The target is a PilZ domain-containing protein from Clostridium.

Target sequence: MKKSDYSNLSNRDSMFPKERRIRRRRKYDEQIKIVSRNIDKVDIEVTGVDISIYGIGFISDSNFEKDDILEMLFYYESITIPAIIEVTHSNLYDDGFFTGGKFIGMQNLYREILREFLDK

Starting nanobody, numbered sequentially along the chain: EVQLLESGGGEVQPGGSLRLSCAASGFTISDYAMSWYRQAPGKQREWVSVIMILGITFYAESVKGRFTISRDNAKNTLYLQMSSLRAEDTAVYYCAKWGYGSERNRKYWGQGTLVTVKP

This is the structural model for those sequences.
Amino acid sequence: MKKSDYSNLSNRDSMFPKERRIRRRRKYDEQIKIVSRNIDKVDIEVTGVDISIYGIGFISDSNFEKDDILEMLFYYESITIPAIIEVTHSNLYDDGFFTGGKFIGMQNLYREILREFLDK
Amino acid sequence: EVQLLESGGGEVQPGGSLRLSCAASGFTISDYAMSWYRQAPGKQREWVSVIMILGITFYAESVKGRFTISRDNAKNTLYLQMSSLRAEDTAVYYCAKWGYGSERNRKYWGQGTLVTVKP
């Protein structure tokens, strides 16, 4: 997998217009299922830590690297939200890793659902 | 064995529309990111669009707003709906599947289907 094949993933029509104000970061401790890493199909479950309109943080037994592209399912009540993130950092913590990433792909319907979740 | 068969190409006037199809066999298309590429005469093959495992789509800037990638998982078929076609869209269009695991740097290609937008 070449990084050039990912460069167009950040330029999506399904993204919201840029919002520069980071309004809410909420505790988010639900299960997250990661289904691909850099286009490789994987089956990794991780535990959320926090979420905002721009990104998500989680802990895992697996190490991730900056610029990894992860395709994931995360849950909000009975809604499953598919998203793609670009990893911004992953740091060793005791027996595991804390990973933060920014959303680079999410369908508009689900982004509106996430926005409503964050406004509550 | 992995097989990809593109169809739906042809000649079209500027501003016209075409729908390309890619029938896949030997694998389940919903398990992989699937892509369209194109190659104009004398040019390098360029990426057009991708649909990811969970259905999220991305497009090259030159086609955004005019092309739509989709799939029908029941038919194991990938599509590219093209509209507002321009002369610069003339190319052979290929669907592609990325490799997996040890073969993740390998792409599998179809034979291509020619799209000609008349001047």
């Amino acid at each position: 997998m070449k990084k050039s094949d990912y460069s167009n993933l950040s330029n999506r029509d399904s993204m919201f217009p840029k919002e520069r104000r980071i309004r809410r970061r909420r505790k988010y401790d639900e299960q997250i299922k990661i289904v691909s890493r850099n286009i490789d199909k994987v089956d990794i479950e991780v535990t959320g830590v926090d979420i905002s309109i721009y990104g998500i943080g989680f802990i895992s037994d697996s190490n991730f690297e900056k610029d990894d592209i992860l395709e994931m399912l995360f849950y909000y009540e009975s809604i499953t939200i598919p998203a793609i993130i670009e990893v911004t950092h992953s740091n060793l913590y005791d027996d595991g890793f804390f990973t933060g990433g920014k959303f680079i792909g999410m369908q508009n319907l689900y982004r509106e659902i996430l926005r409503e979740f964050l406004d509550k | 064995e992995v097989q990809l068969l593109e169809s739906g190409g042809g000649e079209v006037q500027p501003g016209g529309s075409l729908r390309l199809s890619c029938a896949a066999s030997g694998f389940t298309i919903s398990d992989y990111a699937m892509s369209w590429y194109r190659q104009a005469p004398g040019k390098q093959r360029e990426w057009v669009s991708v649909i990811m495992i969970l259905g999220i789509t991305f497009y090259a800037e030159s086609v955004k707003g005019r092309f739509t990638i989709s799939r029908d998982n029941a038919k194991n078929t990938l599509y590219l709906q093209m509209s507002s076609l321009r002369a610069e869209d003339t190319a052979v269009y290929y669907c592609a599947k990325w490799g997996y695991g040890s073969e993740r740097n390998r792409k599998y290609w179809g034979q291509g289907t020619l799209v000609t937008v008349k001047p």

All structures and binding changes here are computed from predicted interfaces, and none is measured.

The first variant is I56A, in CDR2, where the binder's isoleucine rests against target P82, A83, I84 and G105. The change is predicted to destabilize the complex severely, so the starting design remains the baseline. No reliable binding pose emerges. Alanine is probably too small to cover this largely nonpolar patch.

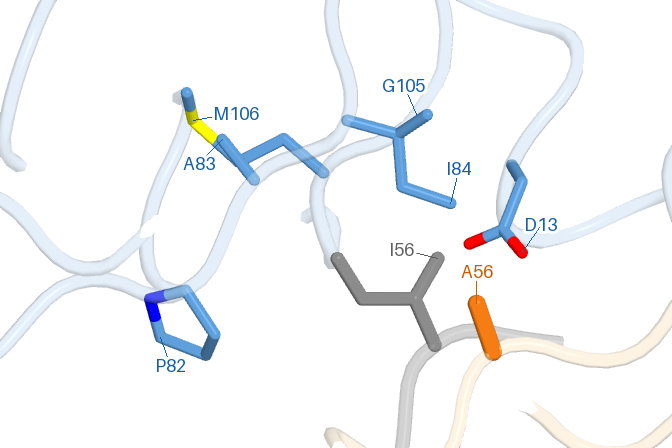
I56A, with the old side chain in gray, the new one in orange, and target residues including P82, A83, I84 and G105 in blue. Throughout, dashed lines are the polar contacts of just the one model drawn; the text counts only contacts that most of the models share.

F58E replaces a CDR2 ring that lies against target L9, R12 and I84. The modelled interaction gets much weaker, and F58 stays. The variant cannot be placed on the target with confidence. Lost packing against the two aliphatic residues may contribute, with glutamate apparently finding nothing to make up for it.

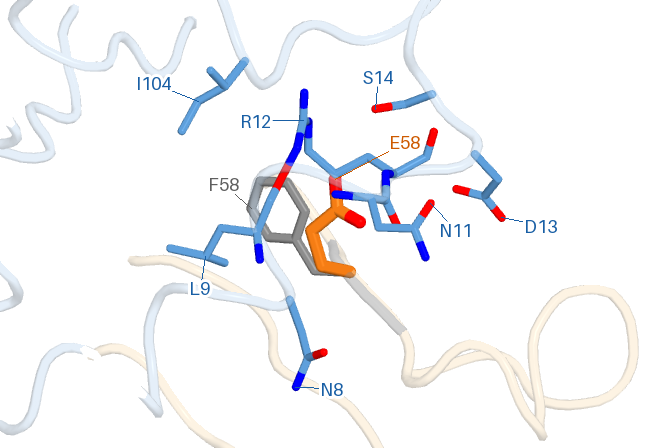
F58E near target N8, L9, R12 and I104.

F58Y keeps the ring that meets target L9, R12 and I84 and adds a hydroxyl. This also brings a large predicted loss and is dropped. Without a trustworthy pose the cause is uncertain, though the hydroxyl may lack room or a hydrogen-bond partner in this arrangement.

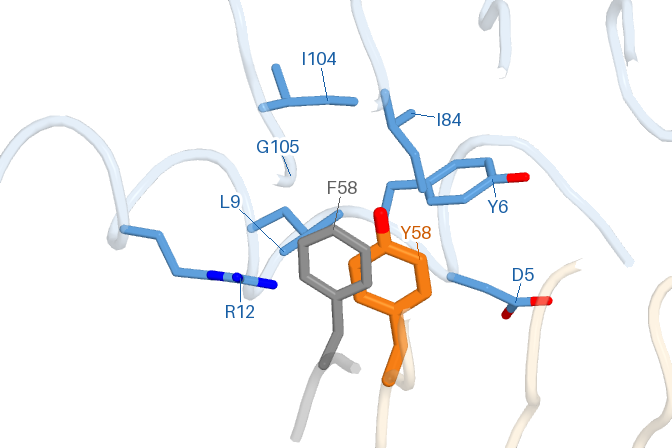
F58Y among target Y6, L9, R12, I84 and I104.

M52F changes a CDR2 methionine whose only packing partner is target I84. It is predicted to strengthen binding and becomes the baseline. The pose shifts, and F52 reaches target I39 and E71 as well as I84. Binder W47 gains contact with target L9, and binder F58 with target I104. The broad, rigid ring likely fills this space better than a flexible methionine.

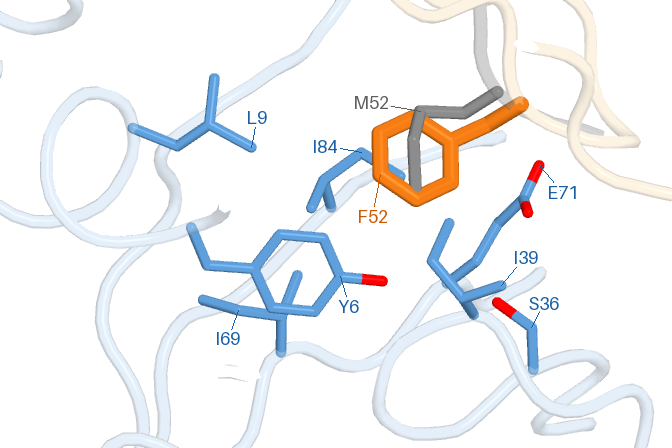
M52F with target I39, I69, E71 and I84.

N105G removes a CDR3 side chain that has no consistent target contact in the new baseline. Predicted binding is about the same, and the change is not kept. The glycine only grazes target D40, which suggests that neither residue contributes much here.

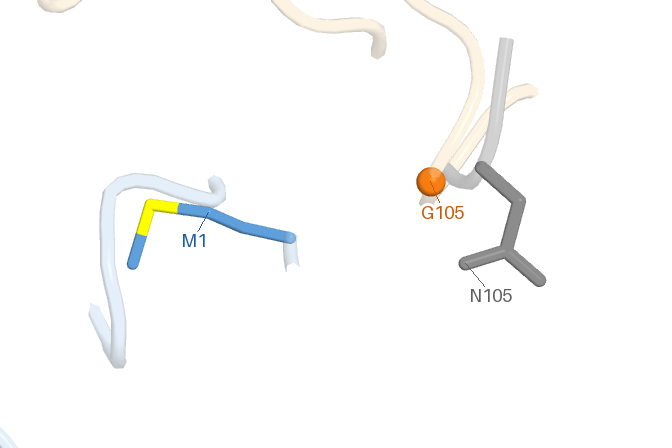
N105G beside target M1.

G55D adds an acidic side chain in CDR2, where the glycine just brushes target E71. The modelled interaction holds level, so the baseline keeps G55. The aspartate makes only marginal contact with target Q107. Elsewhere, binder F52 trades target I39 for M1, binder I56 loses target P82, and binder Y100 and G101 engage target D40 as binder R104 stops packing there. These exchanges may roughly cancel.

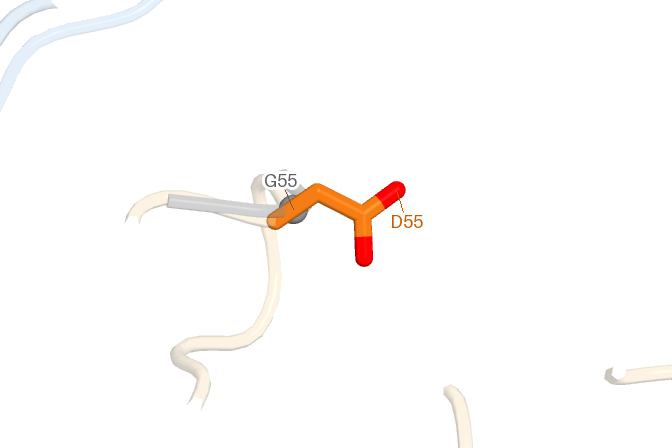
G55D, with no target residue close enough to be drawn.

I56L moves the branch point of the side chain that covers target P82, A83, I84 and G105. It is predicted to diminish binding and is set aside. Leucine holds target A83 and I84 but exchanges P82 and G105 for M106 and Q107. Binder D31 gains packing on target K41, while binder F52 and R104 lose theirs on target I39 and D40, respectively. Since the two isomers are similarly hydrophobic, the patch seems to prefer the shape of isoleucine.

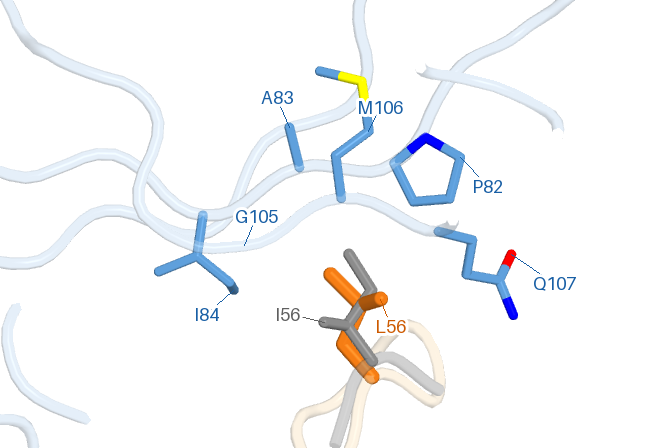
I56L against target P82, A83, I84, G105, M106 and Q107.

I56R puts a long, charged side chain on the same target patch of P82, A83, I84 and G105. A large predicted loss follows, and isoleucine stays. No dependable pose is found. Burying a charge here is probably costly, and together with the alanine and leucine results this points to a closely fitted nonpolar site.

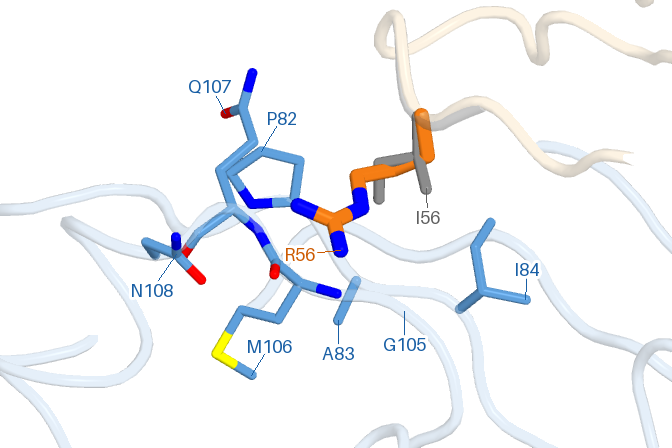
I56R near target P82, A83, I84 and G105.

L54R alters a CDR2 leucine that nestles among target V35, E71, M72, L73 and P82, with its backbone hydrogen-bonded to E71. The variant is predicted to weaken binding sharply and is discarded. Its position on the target is unresolved. Although arginine could in principle pair with target E71, the mostly hydrophobic surroundings likely suit neither its length nor its charge.

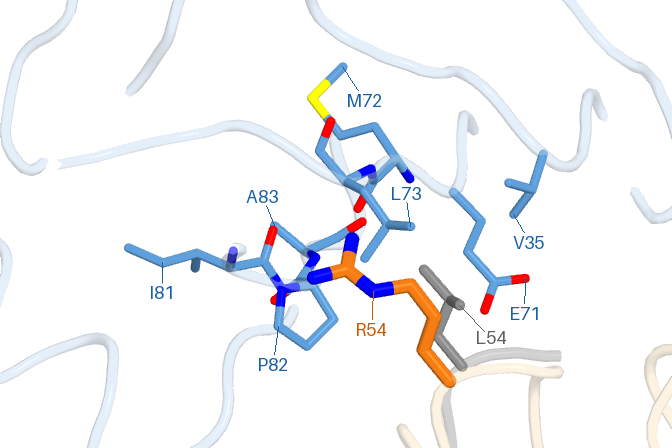
L54R among target V35, E71, M72, L73 and P82.

K107T changes a CDR3 lysine that makes no lasting contact with the target. The modelled interaction gets stronger, and K107T joins M52F in the baseline. Threonine has no steady partner either, but the loop's contacts rearrange. Binder Y100 moves from target K41 to D40, and the backbone of binder G101 hydrogen-bonds to that aspartate. Binder R104 stops packing on it, and binder F52 loses target I39. The benefit is presumably indirect, and these contacts do not fully explain it, since similar shifts accompany G55D without a gain.

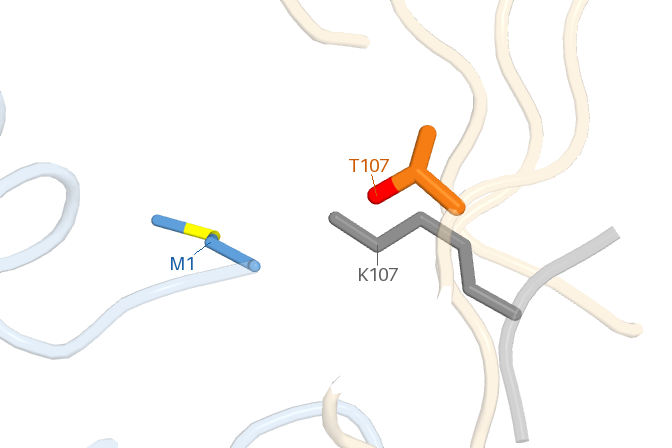
K107T with target M1.

F52R swaps the ring lying against target E71 and I84 for a cation. This is predicted to destabilize the complex, so F52 is retained. Arginine keeps the I84 contact, forms a salt bridge with target E71, and hydrogen-bonds to target Y6 and the backbone of N38. Binder I53 also gains packing on target K41. The new polar bonds may not repay the cost of stripping water from the charge and giving up the ring.

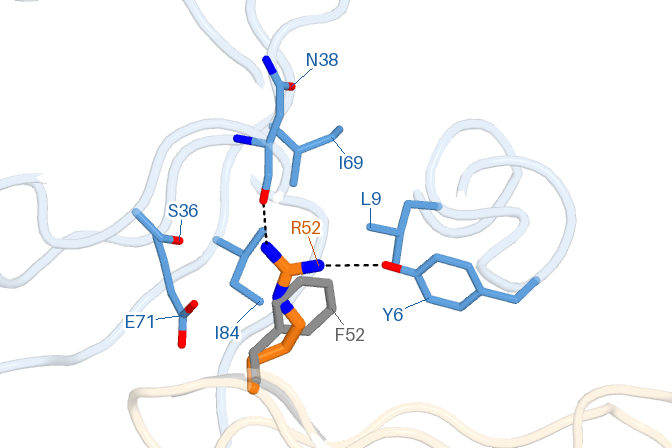
F52R with target Y6, N38, E71 and I84.

N105G is tried on the baseline that now carries K107T, where the asparagine still lacks a steady partner. Predicted binding again hardly moves, and the baseline is unchanged. Glycine skims target M1 and K2, apparently too lightly to matter.

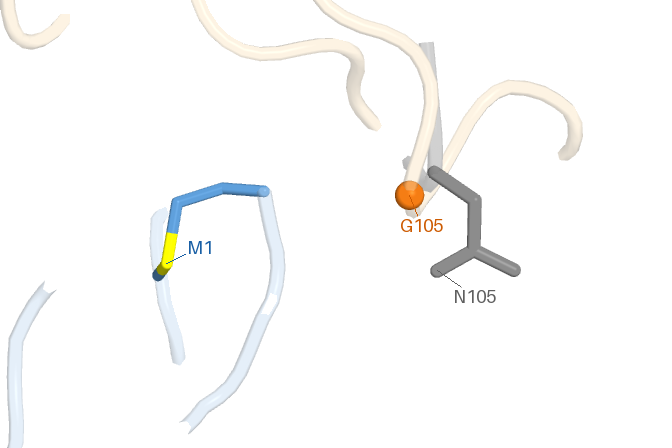
N105G near target M1.

W98R replaces a CDR3 tryptophan that leans on target M1 and I39. It is predicted to boost binding and is carried forward. In a shifted pose, arginine lies along target I39 and D40 and forms a salt bridge with D40. Binder Y32, A33 and Y37 gain packing on target K41, I39 and M1, respectively. The salt bridge from binder D31 to target K41 is lost, as are the hydrogen bond from binder Y37 to target D5 and the contact of binder L54 with target M72. Arginine probably suits this loop because its aliphatic stem can cover the isoleucine while its tip pairs with the neighbouring acid.

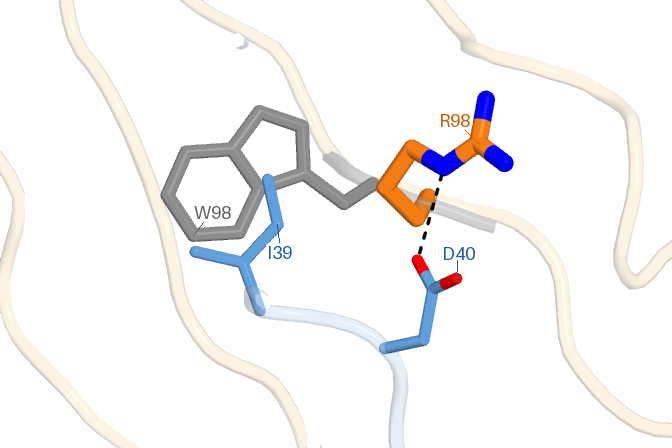
W98R beside target I39 and D40.

L54N introduces an amide of similar size where leucine contacts target V35, E71, L73 and P82. The modelled interaction gets far weaker, and leucine stays. Asparagine preserves the backbone bond to target E71, still packs against E71 and P82, and adds hydrogen bonds to the backbone of target M72 and A83. Binder I53 also picks up target E71. Contact with target V35 and L73 disappears, however. Taken with L54R, this suggests that hydrophobic burial is worth more here than extra hydrogen bonds.

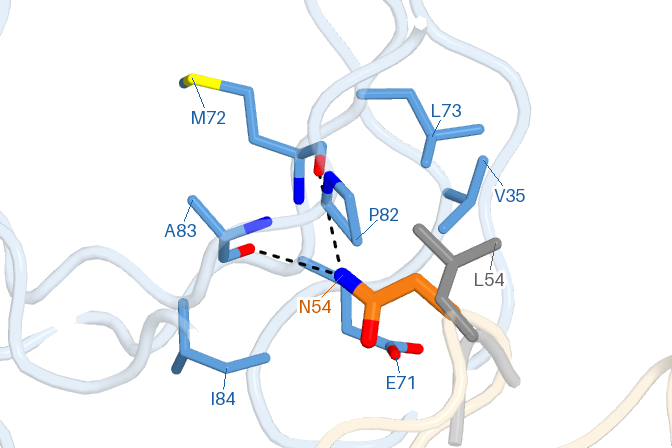
L54N among target V35, E71, M72, L73, P82 and A83.

F58D puts a short acid in place of the ring that now touches target L9, I84 and I104. There is no appreciable predicted gain or loss, and F58 remains. Aspartate sits against target S7, N8 and L9, hydrogen-bonding to S7 and to the backbone of the other two. Binder L54 regains target M72, while binder Y37 and W47 lose packing on target M1. The polar bonds plausibly offset the missing ring. The contrast with F58E could reflect side-chain length or the different baseline, and these variants cannot separate the two.

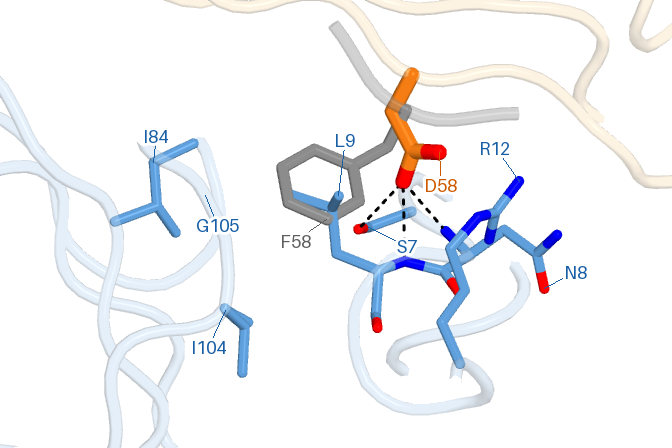
F58D with target S7, N8, L9, I84 and I104.

Y100E changes a CDR3 tyrosine that currently rests on target K41. The predicted stability of the complex is essentially unaltered, so the change is left out. Glutamate packs against the same lysine without forming a salt bridge, and the backbones of binder G99 and N105 gain hydrogen bonds to target K41 and D40, respectively. This contact does not seem to need an aromatic ring.

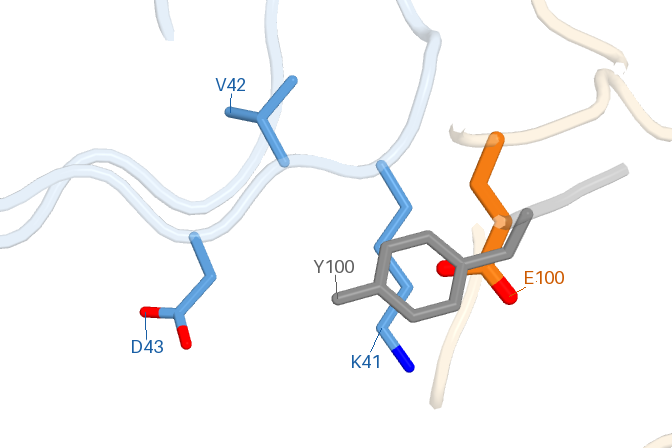
Y100E beside target K41, V42 and D43.

N105G is now made with R98 in place, and the asparagine again has no persistent target contact. This time the change is predicted to stabilize the complex, and it enters the baseline. Glycine has no steady partner either, so the contacts do not explain the gain. Its backbone freedom might help CDR3 settle around R98, but the two earlier neutral results make that tentative.

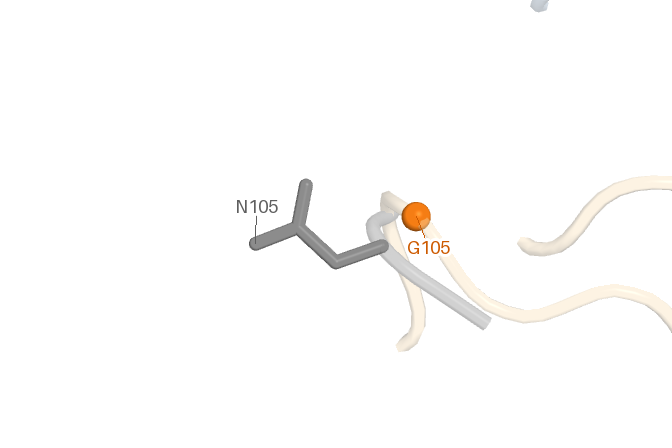
N105G, with no target residue near enough to be shown.

The best design overall is M52F/W98R/N105G/K107T, with a confidently modelled interface and a large predicted gain in binding over the start.

Final sequence: EVQLLESGGGEVQPGGSLRLSCAASGFTISDYAMSWYRQAPGKQREWVSVIFILGITFYAESVKGRFTISRDNAKNTLYLQMSSLRAEDTAVYYCAKRGYGSERGRTYWGQGTLVTVKP

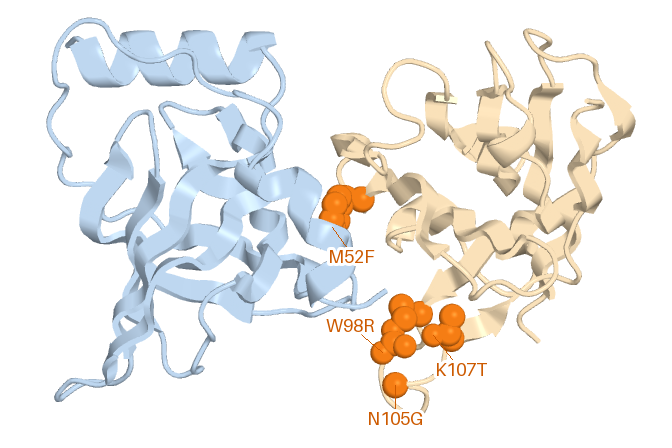
The whole final complex, with the target in pale blue, the binder in pale orange and the side chains that differ from the start as orange spheres.

The predictions favor a closely fitted hydrophobic CDR2 at the core of the interface. They prefer phenylalanine at binder position 52 against target I39, E71 and I84, leucine at 54 against target V35, L73 and P82, and isoleucine at 56 over target P82, A83, I84 and G105. Target E71 takes hydrogen bonds from the backbones of binder I53 and L54. Binder position 58 accepts phenylalanine against target L9, I84 and I104 or, in the later pose, aspartate bonded to target S7, N8 and L9.

Around the target loop from I39 to K41, the predictions favor arginine at binder position 98 to pair with target D40, while binder position 100 tolerates tyrosine or glutamate. Binder T107 and G105 appear to help indirectly, the glycine only in the baseline carrying R98. The changes to avoid are arginine at binder positions 52, 54 or 56, a polar replacement for L54, a smaller or differently branched residue at 56, and, at least in the starting design, glutamate or tyrosine at 58. At positions 52 and 54, added polar bonds are not predicted to make up for a well-fitted nonpolar side chain.